Designing a minibinder against an McjB C-terminal domain protein

The target is a Bacillales protein containing the C-terminal domain of the microcin J25-processing protein McjB, and the sequence here may be just one domain. The site combines its N-terminal stretch with neighbouring helices and loops.

Target: MNQTKSFRIVAEEIPFEHEHKSKIYNTFFAISNFYKNNPNPGACHLISSVFHVLLKEQGIENDLCIGEVTYKKGLFFDHSWIEIDEKVFDIAIQLTLQGEINPPVYAGYDLYTEKPVERVYGTTSPTGFDSDGKRVLKTSFVNYMNAYPNFKEGAWQIVKLIGKDLRLKFDLKEIPKRYANTQRKLISERK

Starting binder, 92 residues: SKEEIKEILKIAVAIIREALEDYGPEVQKLIEEYLDKLDDIDDDDDLLDSLAKLVKAIIEKKPNLPKNILKLIDIVMKSVKKQIEEELKENQ

Predicted starting complex, target first:
Amino acid sequence: MNQTKSFRIVAEEIPFEHEHKSKIYNTFFAISNFYKNNPNPGACHLISSVFHVLLKEQGIENDLCIGEVTYKKGLFFDHSWIEIDEKVFDIAIQLTLQGEINPPVYAGYDLYTEKPVERVYGTTSPTGFDSDGKRVLKTSFVNYMNAYPNFKEGAWQIVKLIGKDLRLKFDLKEIPKRYANTQRKLISERK
Amino acid sequence: SKEEIKEILKIAVAIIREALEDYGPEVQKLIEEYLDKLDDIDDDDDLLDSLAKLVKAIIEKKPNLPKNILKLIDIVMKSVKKQIEEELKENQ
């Protein structure tokens, strides 16, 4: 029989033990709900940045990762994702700029196959990052969030919108100050 | 291969199913019926058309889907079509 379980059910069944397991689950799916209602191929830097902030605001340590990922043998693209206890969480992989569709990844597991994800997160291609990826690397986290287009308060407004679904309250003038020294973690050389 | 094409279609449907989870059991039934029949499709043109037929049936059942959900479905359908066409060419 083909897969009939929802991604939510699959994620509940994944062997992932964490002090904040329920908050991580709720945050992932609140962002997923935003993503399905605001589809944007190639939004990995936005989605991972919003995820990072929402987790940190709930006291959950996580790495905002950037690096190259595989999507077919010999093909790579620049990507951003979240790691908690070195396990990958990736929502934006679902709609890539390259025109690929993929299941989301939760705690290192592919939510369609229910198995560990086969994609390599943080490999190194022969050509390295493209110009857009290099630009993101050179842009501080706070400047990226502040300058995100179409919102007066940048991507912080998206954090507030999703945080409302999580019963979180944010002061848009204060929250950027807490992230003044935030840096992306470059992941490379994984096999 | 036809197995890879069917896997692409199954992944697409899983994404669409998640996006439509709040829109009632009639939609989920249409998706389940599609998945049950998918492994029996052997014709390449029927495989390419199959997702569009499912989406048409879903829209007929739920004509008031939000525009952004319809946009998501359209993006998925275009990506699937591109991936399947590439798969068919590489296997010739």

All structures are computed, and every verdict on binding is a prediction from a modelled interface, not a measurement. Edits always refer to the binder. Each mutant is made from the parent, the best design so far, and its edits carry forward only if it replaces that parent.

What does I15L+L72F do, when I15 in helix 1 touches target F7, and L72 in helix 4 touches target K36, P39 and L95?

The modelled interface improves, and this mutant becomes the parent. Both positions keep their partners, while L15 adds target Q94 and I101, and F72 adds target Y35. Leucine's shape and the broad ring probably fill the surface better, though their contributions cannot be separated.

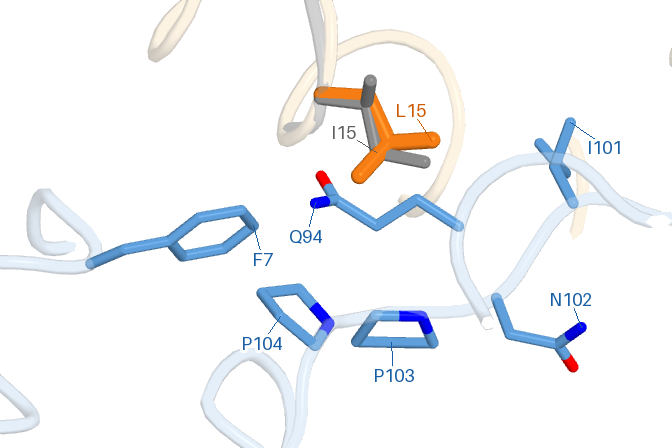
I15L is shown with the old side chain gray, the new one orange, and target residues including F7, Q94 and I101 blue. In every panel, a dashed line is a polar contact in that particular model; some don't hold up in repeat predictions, and the text doesn't count them.

What about A14E+K71E, where A14 lies against target F7 and Y112, and K71 against target P39?

This is a poorer predicted binder. The glutamates keep those contacts, but binder R17, I69 and F72 lose target T4, K36 and Y35 respectively. Carboxylates may be unwelcome beside these largely nonpolar rings.

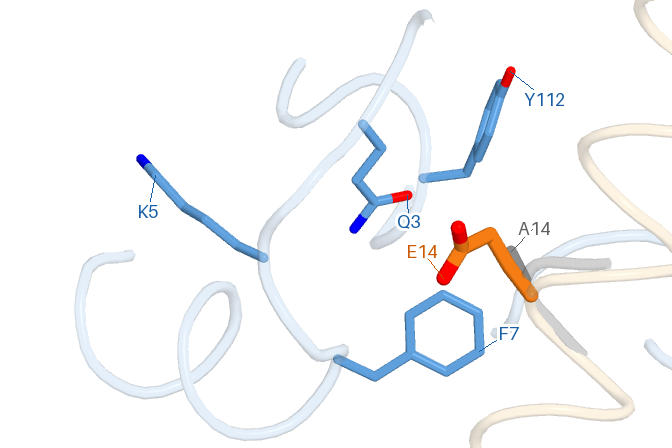
A14E is shown with target F7 and Y112.

How does E7D+K71I fare, given that E7 rests on target Y112 and K71 on target P39?

Predicted binding is about the same. The shorter D7 loses Y112, I71 still meets P39, and binder K10 gains a hydrogen bond to target N2.

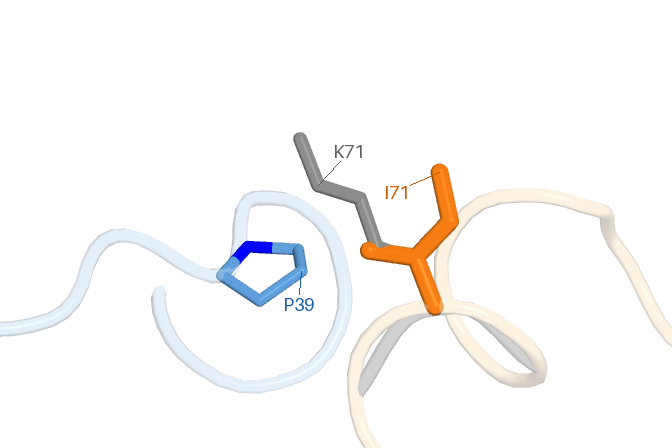
K71I appears beside target P39.

Binder R17 hydrogen-bonds to the target's T4 backbone, and F72 sits among target Y35, K36, P39 and L95. What follows from R17Q+F72R?

The modelled interface deteriorates. Q17 hardly reaches T4, and R72 trades Y35 and L95 for a hydrogen bond to target Q94, probably a poor exchange for nonpolar packing.

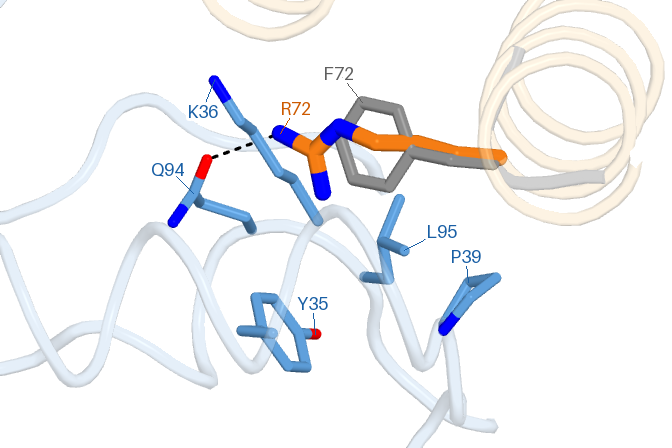
F72R is shown among target Y35, K36, P39, Q94 and L95.

What happens with L15I+I41D+L48E+F72L, which restores the starting residues facing target F7 and P39 and alters two with no steady target contact?

A poorer predicted binder results. I15 loses target Q94 and I101, and L72 loses target Y35. Replacing hydrophobic residues with acids may also unsettle the binder's fold.

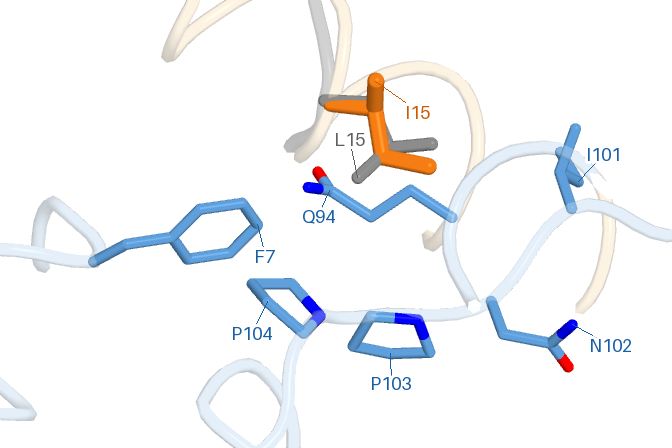
L15I appears with target F7, Q94 and I101.

Binder I8 grazes target I101, A19 grazes target K36, and I69 and F72 both lean on K36. What does I8V+A19K+I69V+F72M bring?

The modelled interface deteriorates sharply. V8 meets I101 and K19 hydrogen-bonds to target N37, but V69 disengages, M72 misses target Y35, and binder E21 loses its salt bridge to target R8. The long lysine might displace helix 1.

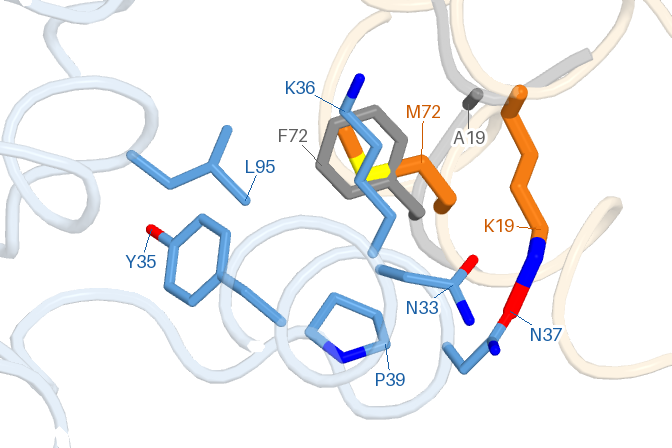
F72M and A19K are shown with target Y35, K36, N37 and P39.

And L15I+Y23E+E32Q+V76T, where L15 touches target F7, Q94 and I101, V76 skims target L95 and I101, and the others lack steady contacts?

The mutant is a poorer predicted binder, despite contacts gained elsewhere. I15 again keeps only F7, suggesting that branching near the backbone suits this spot less well, though the other edits may contribute.

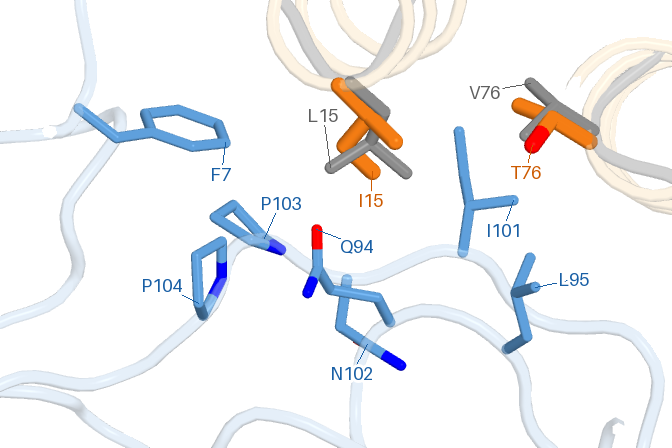
L15I and V76T appear with target F7, Q94, L95 and I101.

Binder E18 touches target F7 and bonds to its backbone, I69 meets target K36, S79 skims target G99 and I101, and E32 has no steady partner. What comes of E18D+E32Q+I69R+S79G?

It is a better predicted binder and becomes the parent. D18 gives up the F7 hydrogen bond but forms a salt bridge with K36, as does binder E21. R69 hydrogen-bonds to target N33 and N37. This polar network plausibly outweighs placing R69's positive charge near K36, although no edit is tested alone.

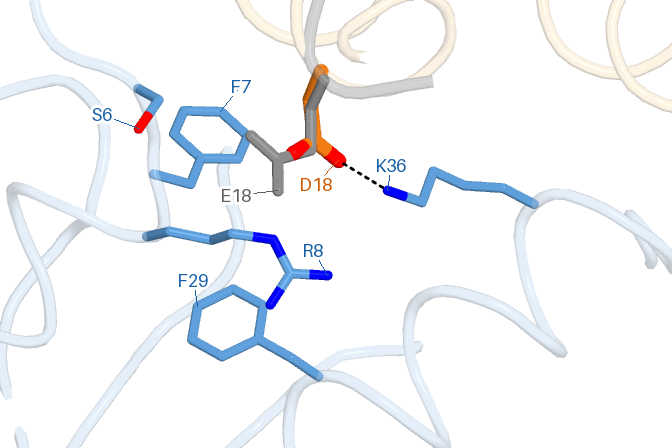
E18D is shown with target F7, R8 and K36.

What does R69M+V76A do, with R69 bonded to target N33 and N37, and V76 just brushing target L95 and I101?

The modelled interface deteriorates. Methionine cannot replace those hydrogen bonds, a likely cause, and binder E21 loses target K36. The smaller A76 may also loosen packing.

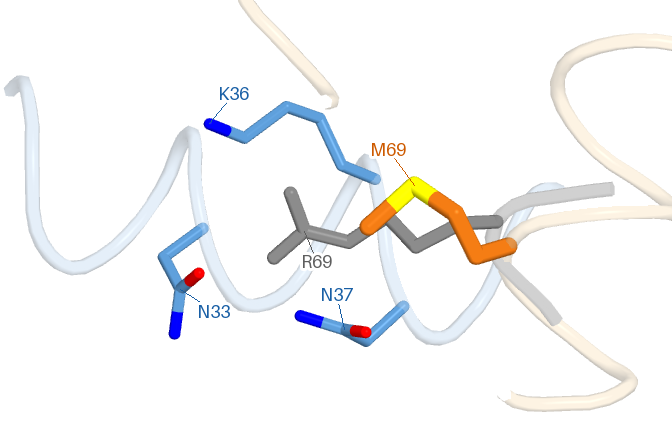
R69M appears with target N33, K36 and N37.

How about V80T+Q83H, where V80 grazes target I101, and Q83 touches target E100 and bonds to the I101 backbone?

Predicted binding hardly moves. H83 holds no steady contact, so the glutamine's interactions seem dispensable.

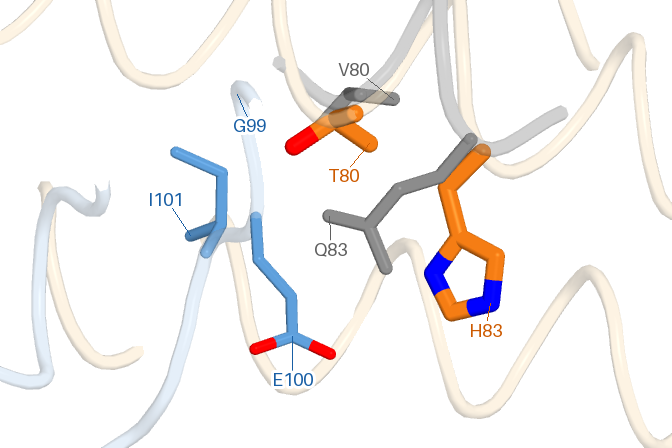
Q83H and V80T are shown with target G99, E100 and I101.

Binder K71 touches target P39, while I75 spans target P39, P41 and L95. Where does K71R+I75V lead?

The modelled interface holds level. R71 keeps P39, and V75 keeps P41 and L95, which apparently suffices. Binder E21 loses its bridge to target K36 without evident cost.

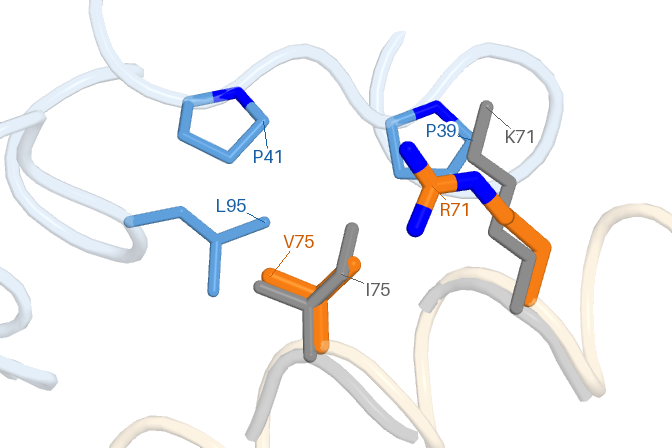
I75V and K71R appear with target P39, P41 and L95.

What of K10A+E86L, with K10 against target Y112 and E86 near the like charge of target E100?

The mutant roughly matches the parent in predicted binding. Alanine still reaches Y112, and removing the acid brings no visible net gain.

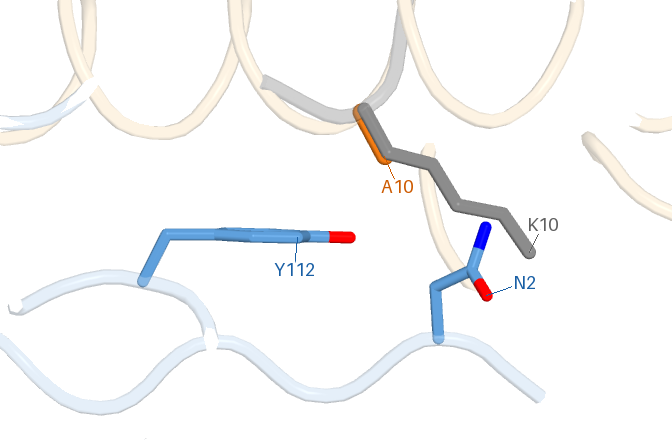
K10A is shown with target N2 and Y112.

Binder K10 touches target Y112, L15 meets target F7, Q94 and I101, N68 bonds to the target's N37 backbone, and E87 lacks a steady partner. How does K10Y+L15Y+N68S+E87K fare?

It is a far poorer predicted binder. S68 keeps its bond, Y10 adds target N2, and Y15 adds target N102 and P103. However, binder D18 and E21 lose contacts with target K36, and binder Q83 loses its bond to I101. A bulky ring at 15 may push its neighbours out of place.

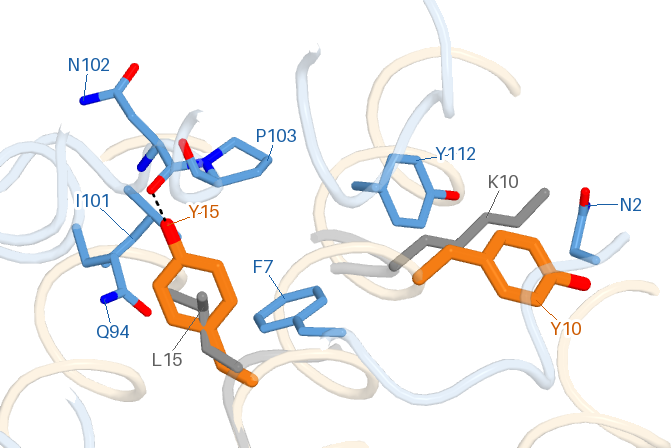
L15Y and K10Y appear with target N2, F7, N102, P103 and Y112.

What happens with K10R+F72W, given K10's contact with target Y112 and F72's with target Y35, K36, P39 and L95?

The modelled interface is about as good as before. R10 keeps Y112, and W72 retains every partner and adds target Q94. This patch seems to accept a larger ring without rewarding it.

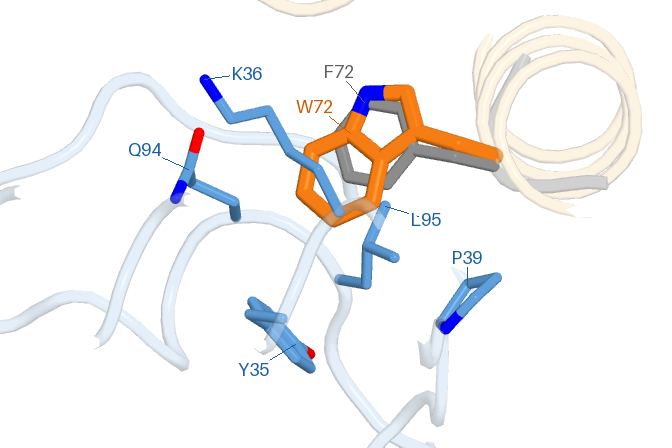
F72W is shown among target Y35, K36, P39, Q94 and L95.

Binder L15 lies on target F7, Q94 and I101, D18 pairs with target K36, E21 with target R8 and K36, and E90 has no steady contact. What does L15F+D18A+E21M+E90D do?

Here the modelled interface deteriorates greatly. F15 adds target N102 and P103, and D90 pairs with target K73, but the salt bridges to R8 and K36 vanish. Lost charge pairing, crowding at 15, or both could be responsible.

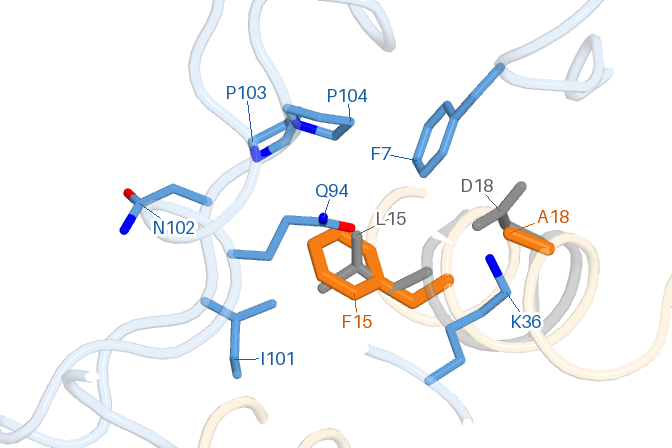
L15F and D18A appear with target F7, K36, Q94 and I101.

And L35N+K71L, where L35 touches target N2 and K71 touches target P39?

Little changes in predicted binding. Both contacts persist, and N35 adds a backbone hydrogen bond to N2, perhaps offsetting the bond binder R17 loses to target T4.

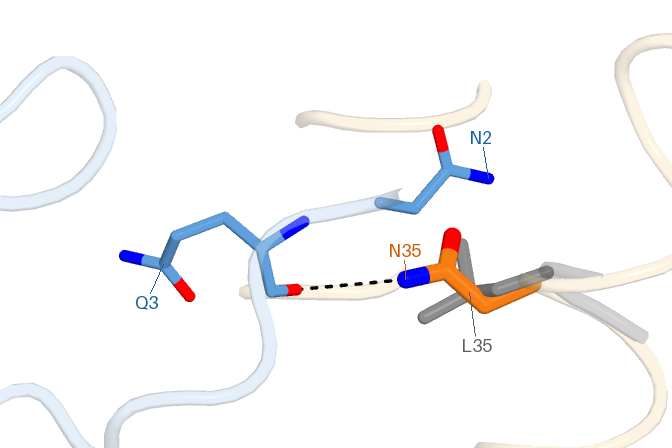
L35N is shown with target N2 and Q3.

What follows from E7L+L30M+L35Y+E90A, when E7 hydrogen-bonds to target Y112, L35 touches target N2, and the others have no steady partners?

The modelled interface neither improves nor deteriorates appreciably. L7 nearly lets go of Y112, while Y35 hydrogen-bonds to it and rests on target T4, possibly an even trade.

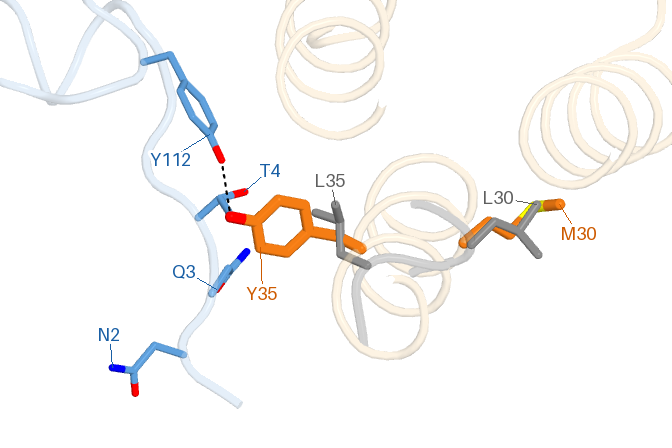
L35Y and L30M appear with target N2, T4 and Y112.

The best design overall carries I15L+L72F and E18D+E32Q+I69R+S79G. It is a far better predicted binder than the start, and its interface is modelled with confidence.

Final binder: SKEEIKEILKIAVALIRDALEDYGPEVQKLIQEYLDKLDDIDDDDDLLDSLAKLVKAIIEKKPNLPKNRLKFIDIVMKGVKKQIEEELKENQ

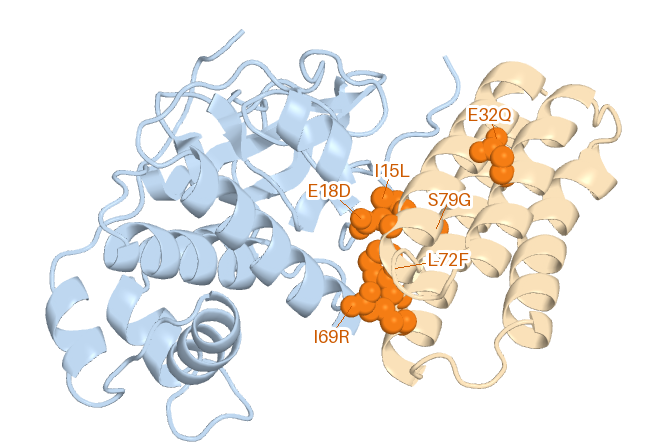
The final complex has the target in pale blue and the binder in pale orange, with side chains that differ from the start as orange spheres.

What, then, does this target want? Because edits come in groups, the lessons for single positions are inferences. The predictions favor a nonpolar centre on binder helices 1 and 4: leucine at 15 against target F7, Q94 and I101, phenylalanine or tryptophan at 72 against target Y35, P39 and L95, and isoleucine or valine at 75. Beside it they favor aspartate at 18 and glutamate at 21 facing target K36 and R8, and arginine at 69 bonding to target N33 and N37.

Binder positions 7, 10, 35, 71 and 83 tolerate varied changes. The predictions disfavor mutants with isoleucine or aromatic rings at 15, nonaromatic residues at 72, glutamates at 14 and 71 together, or lysine at 19, and those that strip away the polar network around target K36.